Engineer: The target is a glycoside hydrolase family 104 protein from Pseudomonadota.

Target sequence: MIEKLRAALADTNVRAFLHVIRAGEGTADDDGYRRQFGGELFTDFSRHPNRAITKTLGDKQLTSTAAGAYQFLGRTWSECQAALNLPDFSPASQDLAAVFLIARRKGLRACHSRPS

Starting nanobody, numbered sequentially: QVQLVESGGGLVQPGGSLRLSCAASGFTLSLYVMGWFRQDPGKEREFVAALYSLSDGGAYADSVKGRFTISRDNAKNTLYLQMNNPKPEDTAVYYCARRRIGYYGYGAGDFGYWGQGTQVTVSS

In silico complex, binder last:
């Protein structure tokens, strides 16, 4: 499984698709792999930060564990890490998890209408 | 042409449930961060929930966490807000919105495309 995902990452079209997702997540910049919920950066790629960050917006608060170039929630990352035996939260591991989720999504929506 | 059309609003009793829909056209909904906002008359739009592109889940305002669930159906290009156990303070016009490309905030100004809204009234 993981070897097929690594091969997919060599494909220019797959890399372009991942960049579109990162652009929509606000993580297409050089710091995007280190971005947490609300824009703060982490520095340790050994693991998903798994920090519940709270931001105040007006008189309301919101909280999320989202981190990385694809804004993985802590629970979503744990699922990807277990399925792929990912050793860390490095950019390479993040890209592999992203392709895994995309591939799983295609399998779940085999009759999904194409863009056009 | 990007369009967002909300539906499913109406009157709901406290403790009940209601499901809002947002039909998207002109773009693939799952490639963007999508959000729900709400607005009382005379106030600014406030964040309710957002759904990430790849993660299985979303970010929620703490006031709705555990009661509301954001989701999508990629085949229908439609975003949902499942409102369980609503309270009178959840009464508002609810808006579907798409976050601006390159933004990572959750304020209304970080979102660039909006629907016209659907009224939700929770009886007291």
């Amino acid at each position: 499984m993981i070897e097929k995902l690594r091969a997919a990452l060599a494909d220019t079209n797959v890399r372009a698709f991942l960049h579109v997702i990162r652009a929509g997540e606000g993580t297409a910049d050089d710091d995007g792999y280190r971005r947490q919920f609300g824009g703060e950066l982490f520095t340790d790629f050994s693991r998903h930060p798994n920090r519940a960050i709270t931001k105040t917006l007006g008189d309301k608060q919101l909280t999320s564990t989202a981190a990385g170039a694809y804004q993985f929630l802590g629970r979503t990352w744990s699922e990807c890490q277990a399925a792929l035996n990912l050793p860390d939260f490095s950019p390479a591991s993040q890209d592999l998890a992203a392709v895994f989720l995309i591939a799983r999504r295609k399998g779940l929506r085999a009759c999904h209408s194409r863009p056009s | 042409q990007v369009q967002l059309v909300e539906s499913g609003g109406g009157l709901v009793q406290p403790g009940g449930s209601l499901r809002l829909s947002c039909a998207a056209s002109g773009f693939t909904l799952s490639l963007y961060v999508m959000g729900w906002f709400r607005q009382d008359p005379g106030k600014e739009r406030e964040f309710v929930a957002a759904l990430y592109s790849l993660s299985d889940g979303g970010a929620y305002a703490d006031s709705v966490k555990g009661r509301f669930t954001i989701s999508r159906d990629n085949a229908k290009n439609t975003l949902y807000l499942q409102m369980n156990n609503p309270k009178p303070e959840d009464t508002a016009v609810y808006y579907c919105a798409r976050r601006r490309i390159g933004y990572y905030g959750y304020g209304a100004g970080d979102f660039g495309y909006w629907g016209q809204g659907t009224q939700v009234t929770v009886s007291s």

Analyst: Every structure and binding outcome here is a computed prediction, not a measurement.

Engineer: The first variant makes two CDR2 edits, Leu54 to Arg and Gly57 to Tyr. What happens?

Analyst: Leu54 rests against target Ile21, Tyr70 and Ala98, while Gly57 grazes target Leu73. The variant scores far below the starting design, which remains our template. No reliable pose emerges. Burying a charge in a hydrophobic pocket is a plausible cause, though Tyr57 may contribute.

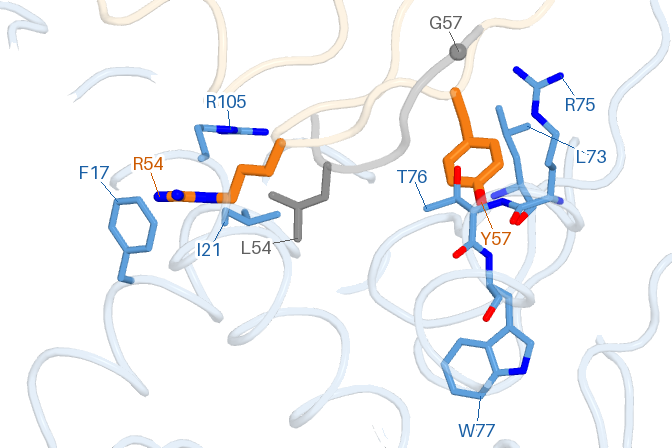
Leu54 to Arg and Gly57 to Tyr, overlaid on the earlier pose near target Ile21 and Leu73, with old side chains gray, new ones orange and target residues blue. In every panel, a dashed line is a polar contact in that particular model; the text follows the consensus of the predictions, so the two can differ.

Engineer: What about Tyr52 to Lys in CDR2 and Tyr106 to Met in CDR3?

Analyst: Tyr52 hydrogen-bonds to target Ser64 and contacts Ala66, Gln71 and Leu73; Tyr106 meets target Phe37 and Leu62. This variant is predicted to bind more weakly. Met106 keeps both contacts and Lys52 forms a salt bridge with target Glu25, but losing Ser64, Leu73 and the hydrogen bonds of binder Ser55 may outweigh that.

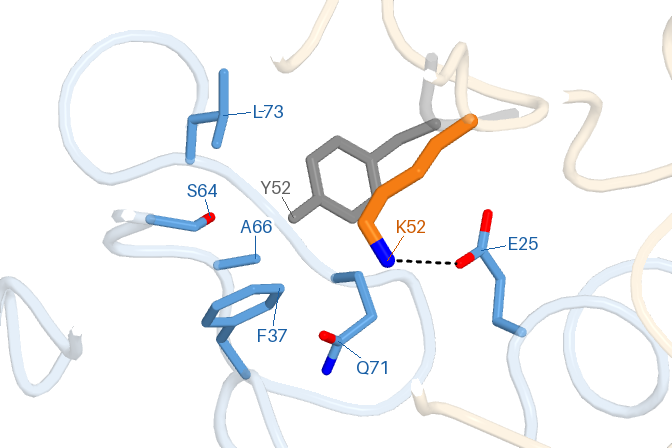
Tyr52 to Lys, near target Glu25 and Ser64.

Engineer: And Tyr103 to Ser, in CDR3?

Analyst: Tyr103 only skims target Gly24, Glu25 and Gly26. The variant scores above the template and replaces it. Serine is equally peripheral, so the contacts don't explain the gain.

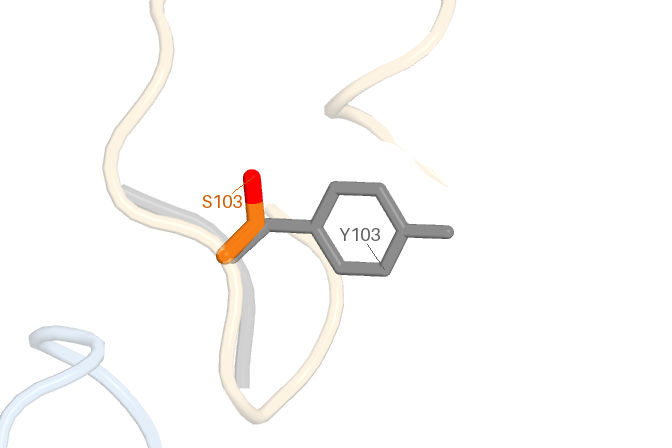
Tyr103 to Ser, with no target residue close enough to draw.

Engineer: How do Ser55 to Asn in CDR2 and Tyr104 to Leu in CDR3 fare?

Analyst: Ser55 hydrogen-bonds to the target backbone at Gln71 and Leu73; Tyr104 lies against target Arg35, Gly38 and Gly39. Predicted binding is far weaker, with no dependable pose. A flat ring may suit those glycines better than leucine does, but either edit could be responsible.

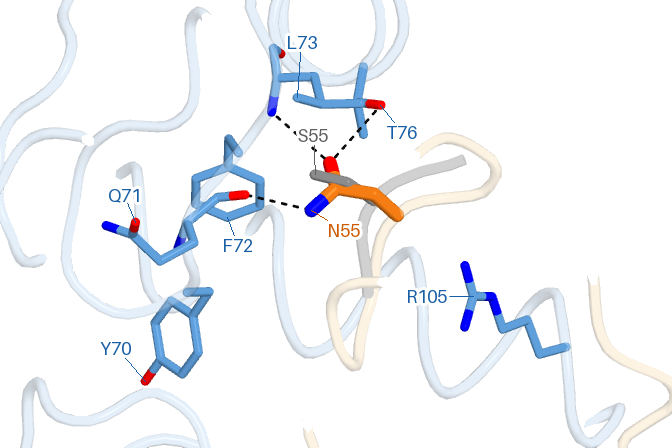
Ser55 to Asn, near target Gln71 and Leu73.

Engineer: What of Ser55 to Gly, with Gly107 to Arg in CDR3?

Analyst: Ser55 makes those backbone bonds, and Gly107 brushes target Leu57. The variant scores far below the template. Gly55 loses both bonds, binder Asp56 loses its bond to target Thr76, and Arg107 hardly engages. That suggests the serine hydroxyl anchors CDR2, although its effect isn't isolated.

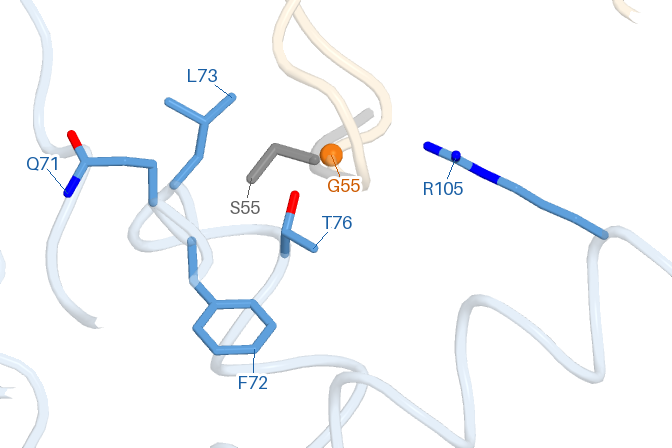
Ser55 to Gly, near target Leu73 and Thr76.

Engineer: Suppose we take Ser53 to His in CDR2 and Tyr104 to Thr?

Analyst: Ser53 bonds through its backbone to target Glu25 and Arg105, and Tyr104 covers the target's glycine pair. This is predicted to bind far more weakly, and its placement is uncertain. Histidine may fit poorly, threonine may cover too little, or both.

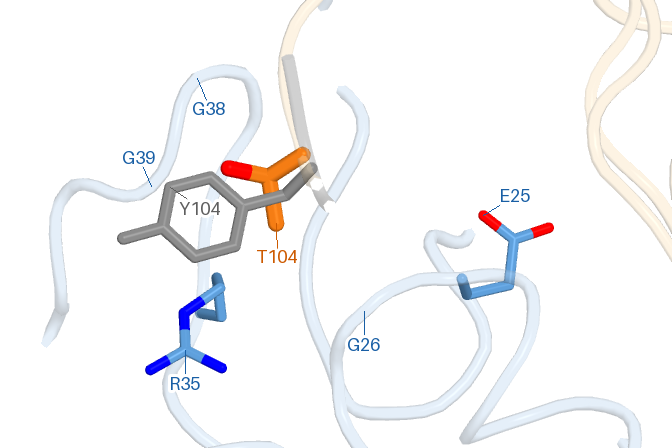
Tyr104 to Thr, overlaid on the earlier pose near target Arg35, Gly38 and Gly39.

Engineer: And Ser53 to Ala with Tyr106 to Phe?

Analyst: Ser53 sits against target Glu25, and Tyr106 against target Phe37 and Leu62. The pair is predicted to bind more tightly and becomes the template. Ala53 keeps its backbone bonds and Phe106 its packing, while binder Ser30 gains a bond to target Arg105. Both hydroxyls appear dispensable, perhaps because their surroundings are largely nonpolar.

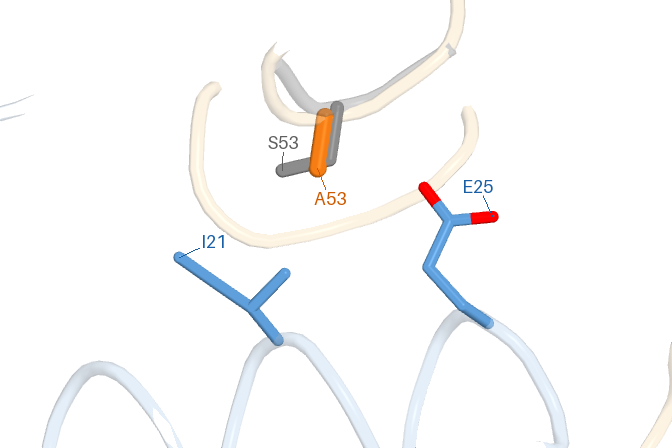
Ser53 to Ala, beside target Ile21 and Glu25.

Engineer: What does Ser30 to Arg do in CDR1?

Analyst: Ser30 has that backbone hydrogen bond to target Arg105. The variant scores below the template. The bond disappears and Arg30 makes only glancing contact, probably because the two positive charges repel.

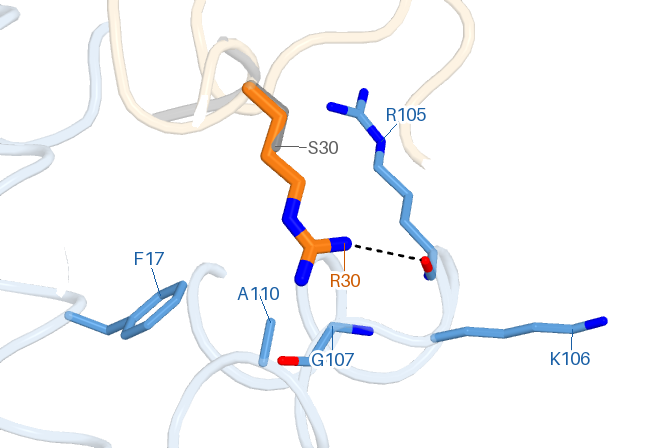
Ser30 to Arg, near target Arg105 and Lys106.

Engineer: How about Ser30 to Asp and Ala53 to Leu?

Analyst: Both old residues bond through their backbones to target Arg105, and Ala53 also to Glu25. This variant scores above the template and takes its place. Asp30 forms a salt bridge with Arg105, and Leu53 nestles against target Ile21, Gly24 and Glu25. Charge pairing and fuller packing could each help.

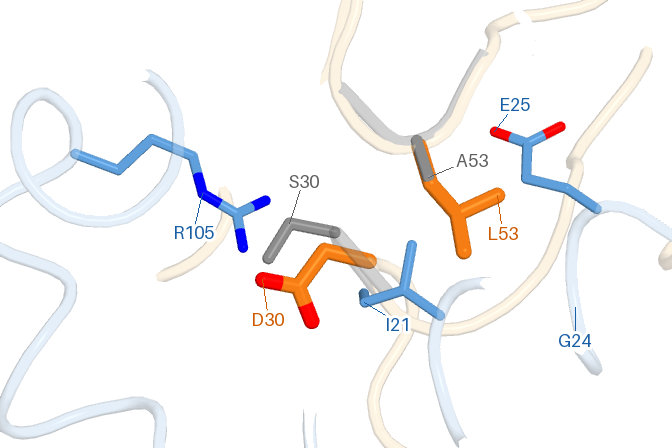
Ala53 to Leu and Ser30 to Asp, with target Ile21, Glu25 and Arg105.

Engineer: What follows from Asp30 to Asn and Tyr52 to Asn?

Analyst: Asp30 pairs with target Arg105, and Tyr52 spans target Ser64, Ala66, Gln71 and Leu73. The variant is predicted to bind far more weakly, without a trustworthy pose. Removing a charge and a ring together likely takes away too much.

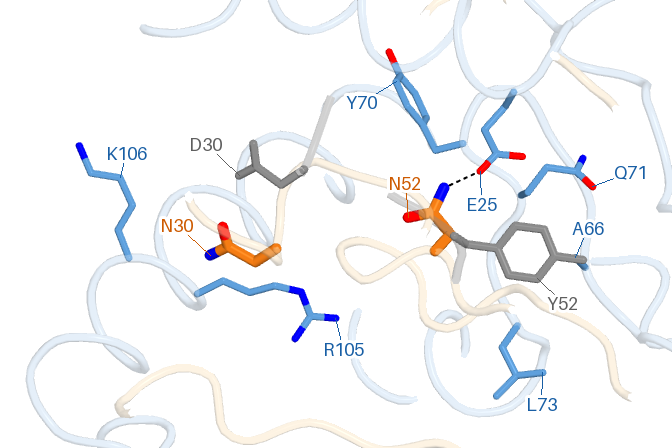
Tyr52 to Asn and Asp30 to Asn, with target Gln71 and Arg105.

Engineer: And Leu54 to Ile with Gly57 to Ile?

Analyst: Leu54 now fills a pocket of target Ile21, Tyr70, Ala98, Leu101 and Ile102; Gly57 just reaches target Leu73. The variant scores far below the template and cannot be placed reliably. Branching near the backbone may misfit the pocket, or position 57 may lack room for a side chain.

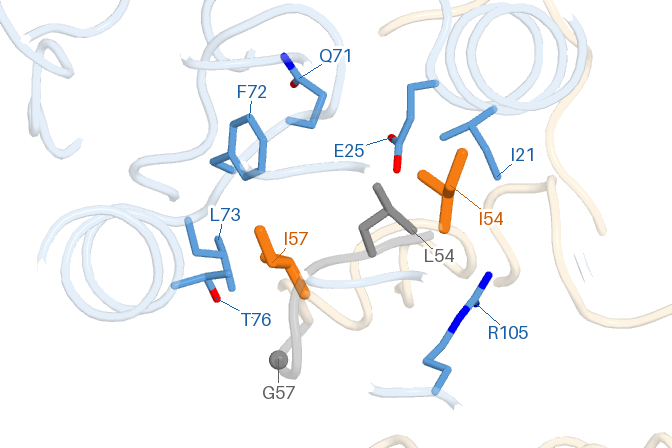
Leu54 to Ile and Gly57 to Ile, overlaid on the earlier pose near target Ile21 and Leu73.

Engineer: What about Phe27 to Ser in CDR1, with Tyr52 to Arg?

Analyst: Phe27 has no consistent target contact, whereas Tyr52 supplies ring packing and the bond to target Ser64. Modelled binding is weaker. Arg52 keeps the bond but loses the packing, suggesting that the ring matters more, though Ser27 could also alter its loop.

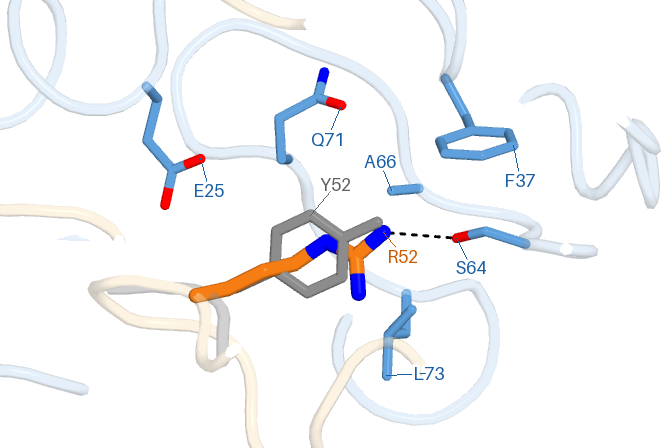
Tyr52 to Arg, near target Ser64, Ala66 and Gln71.

Engineer: How do Leu54 to Val and Ser55 to Asn compare?

Analyst: Leu54 occupies the hydrophobic pocket, and Ser55 holds the target backbone. Together the edits score below the template. Asn55 keeps those bonds and adds one to target Thr76, but Val54 loses target Ile21, Ala98 and Ile102, and binder Tyr52 sheds most of its contacts. Valine may be too short, or asparagine may shift the loop.

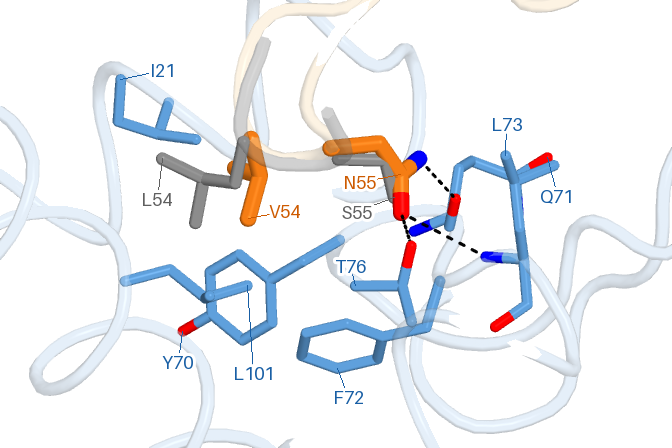
Leu54 to Val and Ser55 to Asn, with target Ile21, Tyr70 and Thr76.

Engineer: And Ser55 to Thr with Tyr104 to Trp?

Analyst: Ser55 bonds to target Gln71 and Leu73, while Tyr104 covers target Arg35, Gly38 and Gly39. This variant is predicted to bind more weakly. Trp104 covers the same patch, but Thr55 trades the Gln71 bond for one to target Thr76, perhaps because its extra methyl redirects the hydroxyl.

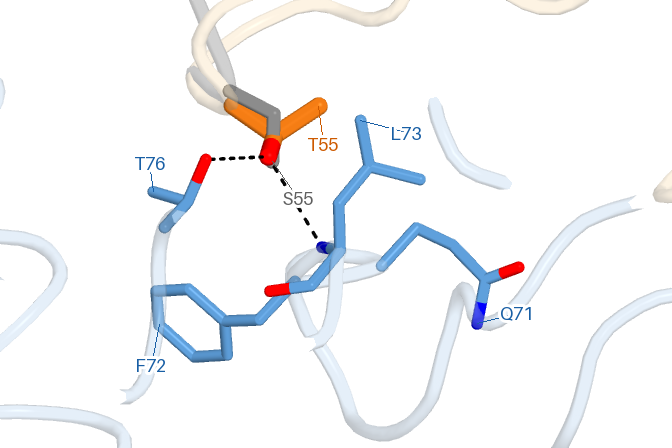
Ser55 to Thr, near target Gln71, Leu73 and Thr76.

Engineer: What happens with Tyr52 to Phe, plus Gly102 to Asn in CDR3?

Analyst: Tyr52 bonds to target Ser64, and Gly102 pairs backbone to backbone with target Ala23. Predicted binding is tighter, making this the template. Phe52 gives up Ser64 but extends its packing to target Glu25 and Phe37, while Asn102 keeps the backbone bond. The ring may settle more snugly, though either edit could contribute.

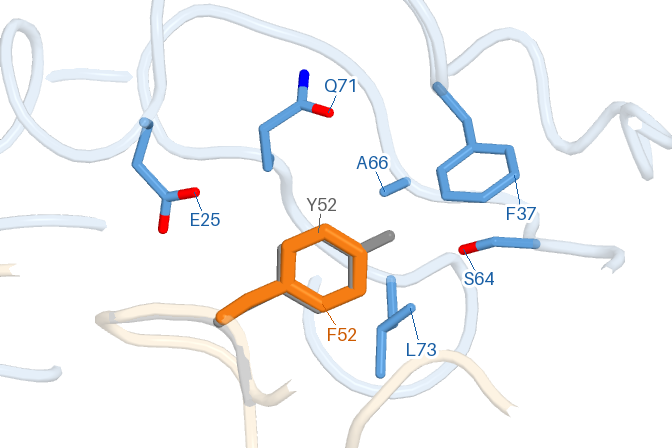
Tyr52 to Phe, near target Glu25, Phe37 and Ser64.

Engineer: What of Ser103 to Arg and Tyr104 to Trp?

Analyst: Ser103 skirts the target around Glu25, and Tyr104 lies on the glycine patch. The variant scores about level with the template, which stays. Arg103 remains peripheral and Trp104 keeps the same partners, so another aromatic ring seems tolerated.

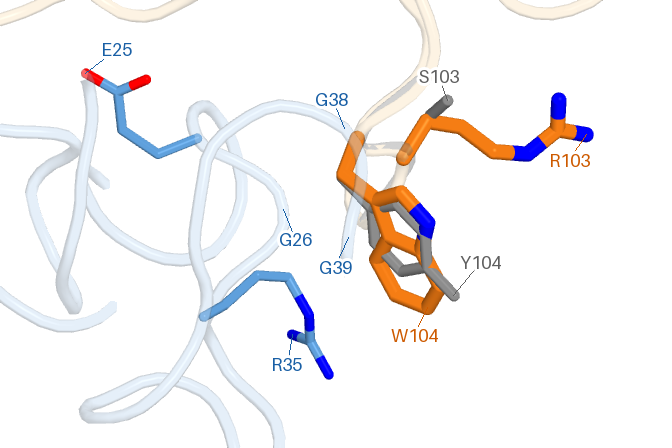
Tyr104 to Trp and Ser103 to Arg, with target Glu25, Arg35 and Gly38.

Engineer: And Tyr104 to Trp with Gly107 to Phe?

Analyst: Tyr104 covers that same patch, and Gly107 lightly meets target Leu57. This one scores below the template. Trp104 keeps its contacts and Phe107 presses on Leu57, but binder Arg99 loses a bond to the backbone of target Gly24. Replacing the flexible glycine may distort CDR3.

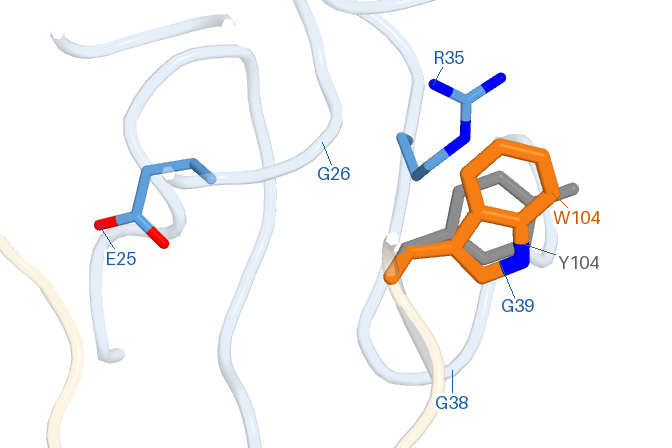
Tyr104 to Trp, near target Arg35, Gly38 and Gly39.

Engineer: What does Asn102 to His do?

Analyst: Asn102 shares a backbone hydrogen bond with target Ala23. Predicted binding is essentially unchanged, so the template stands. His102 keeps the bond and adds contact with Ala23, suggesting that the backbone matters more here than the side chain.

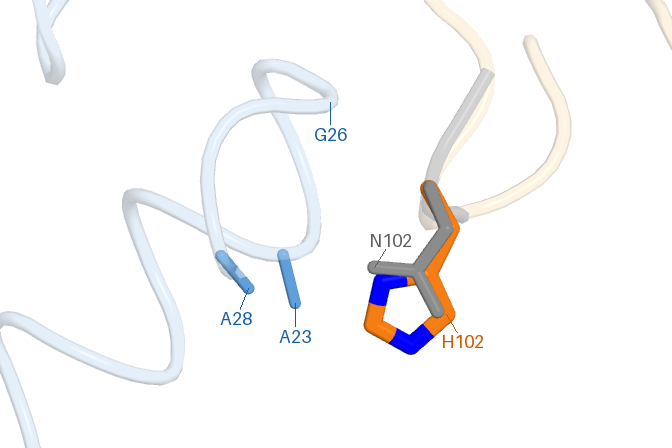
Asn102 to His, near target Ala23, Gly26 and Ala28.

Engineer: Which design is best overall?

Analyst: The one carrying Ser30 to Asp, Tyr52 to Phe, Ser53 to Leu, Gly102 to Asn, Tyr103 to Ser and Tyr106 to Phe. It scores far above the start, with a confidently predicted interface.

Its sequence: QVQLVESGGGLVQPGGSLRLSCAASGFTLDLYVMGWFRQDPGKEREFVAALFLLSDGGAYADSVKGRFTISRDNAKNTLYLQMNNPKPEDTAVYYCARRRINSYGFGAGDFGYWGQGTQVTVSS

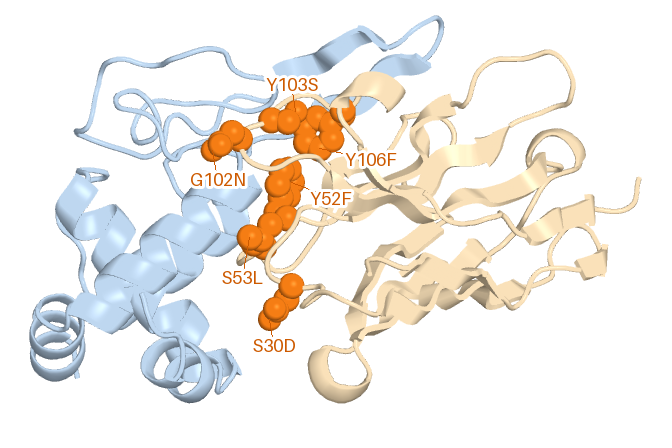
The final complex, with the target pale blue, the binder pale orange and side chains that differ from the start as orange spheres.

Engineer: So what does this target want from a binder?

Analyst: The predictions favor a hydrophobic CDR2, with Phe52 against target Phe37 and Leu73, Leu53 over Ile21 and Glu25, and Leu54 in the pocket by Tyr70. Beside them, a small Ser55 bonds to the target backbone. In CDR1, they favor an acidic residue at 30 facing target Arg105.

In CDR3, they favor an aromatic ring at 104 over the target's glycine pair, Phe106 against target Phe37 and Leu62, and serine over tyrosine at 103. Binder Arg99 and position 102 hold the target backbone from Ala23 to Glu25.

They disfavor arginine at 30, charged or small polar residues at 52, nonaromatic residues at 104, and the replacements tried for binder Leu54, Ser55, Gly57 and Gly107. Most edits come in pairs, so most of these individual preferences remain inferences.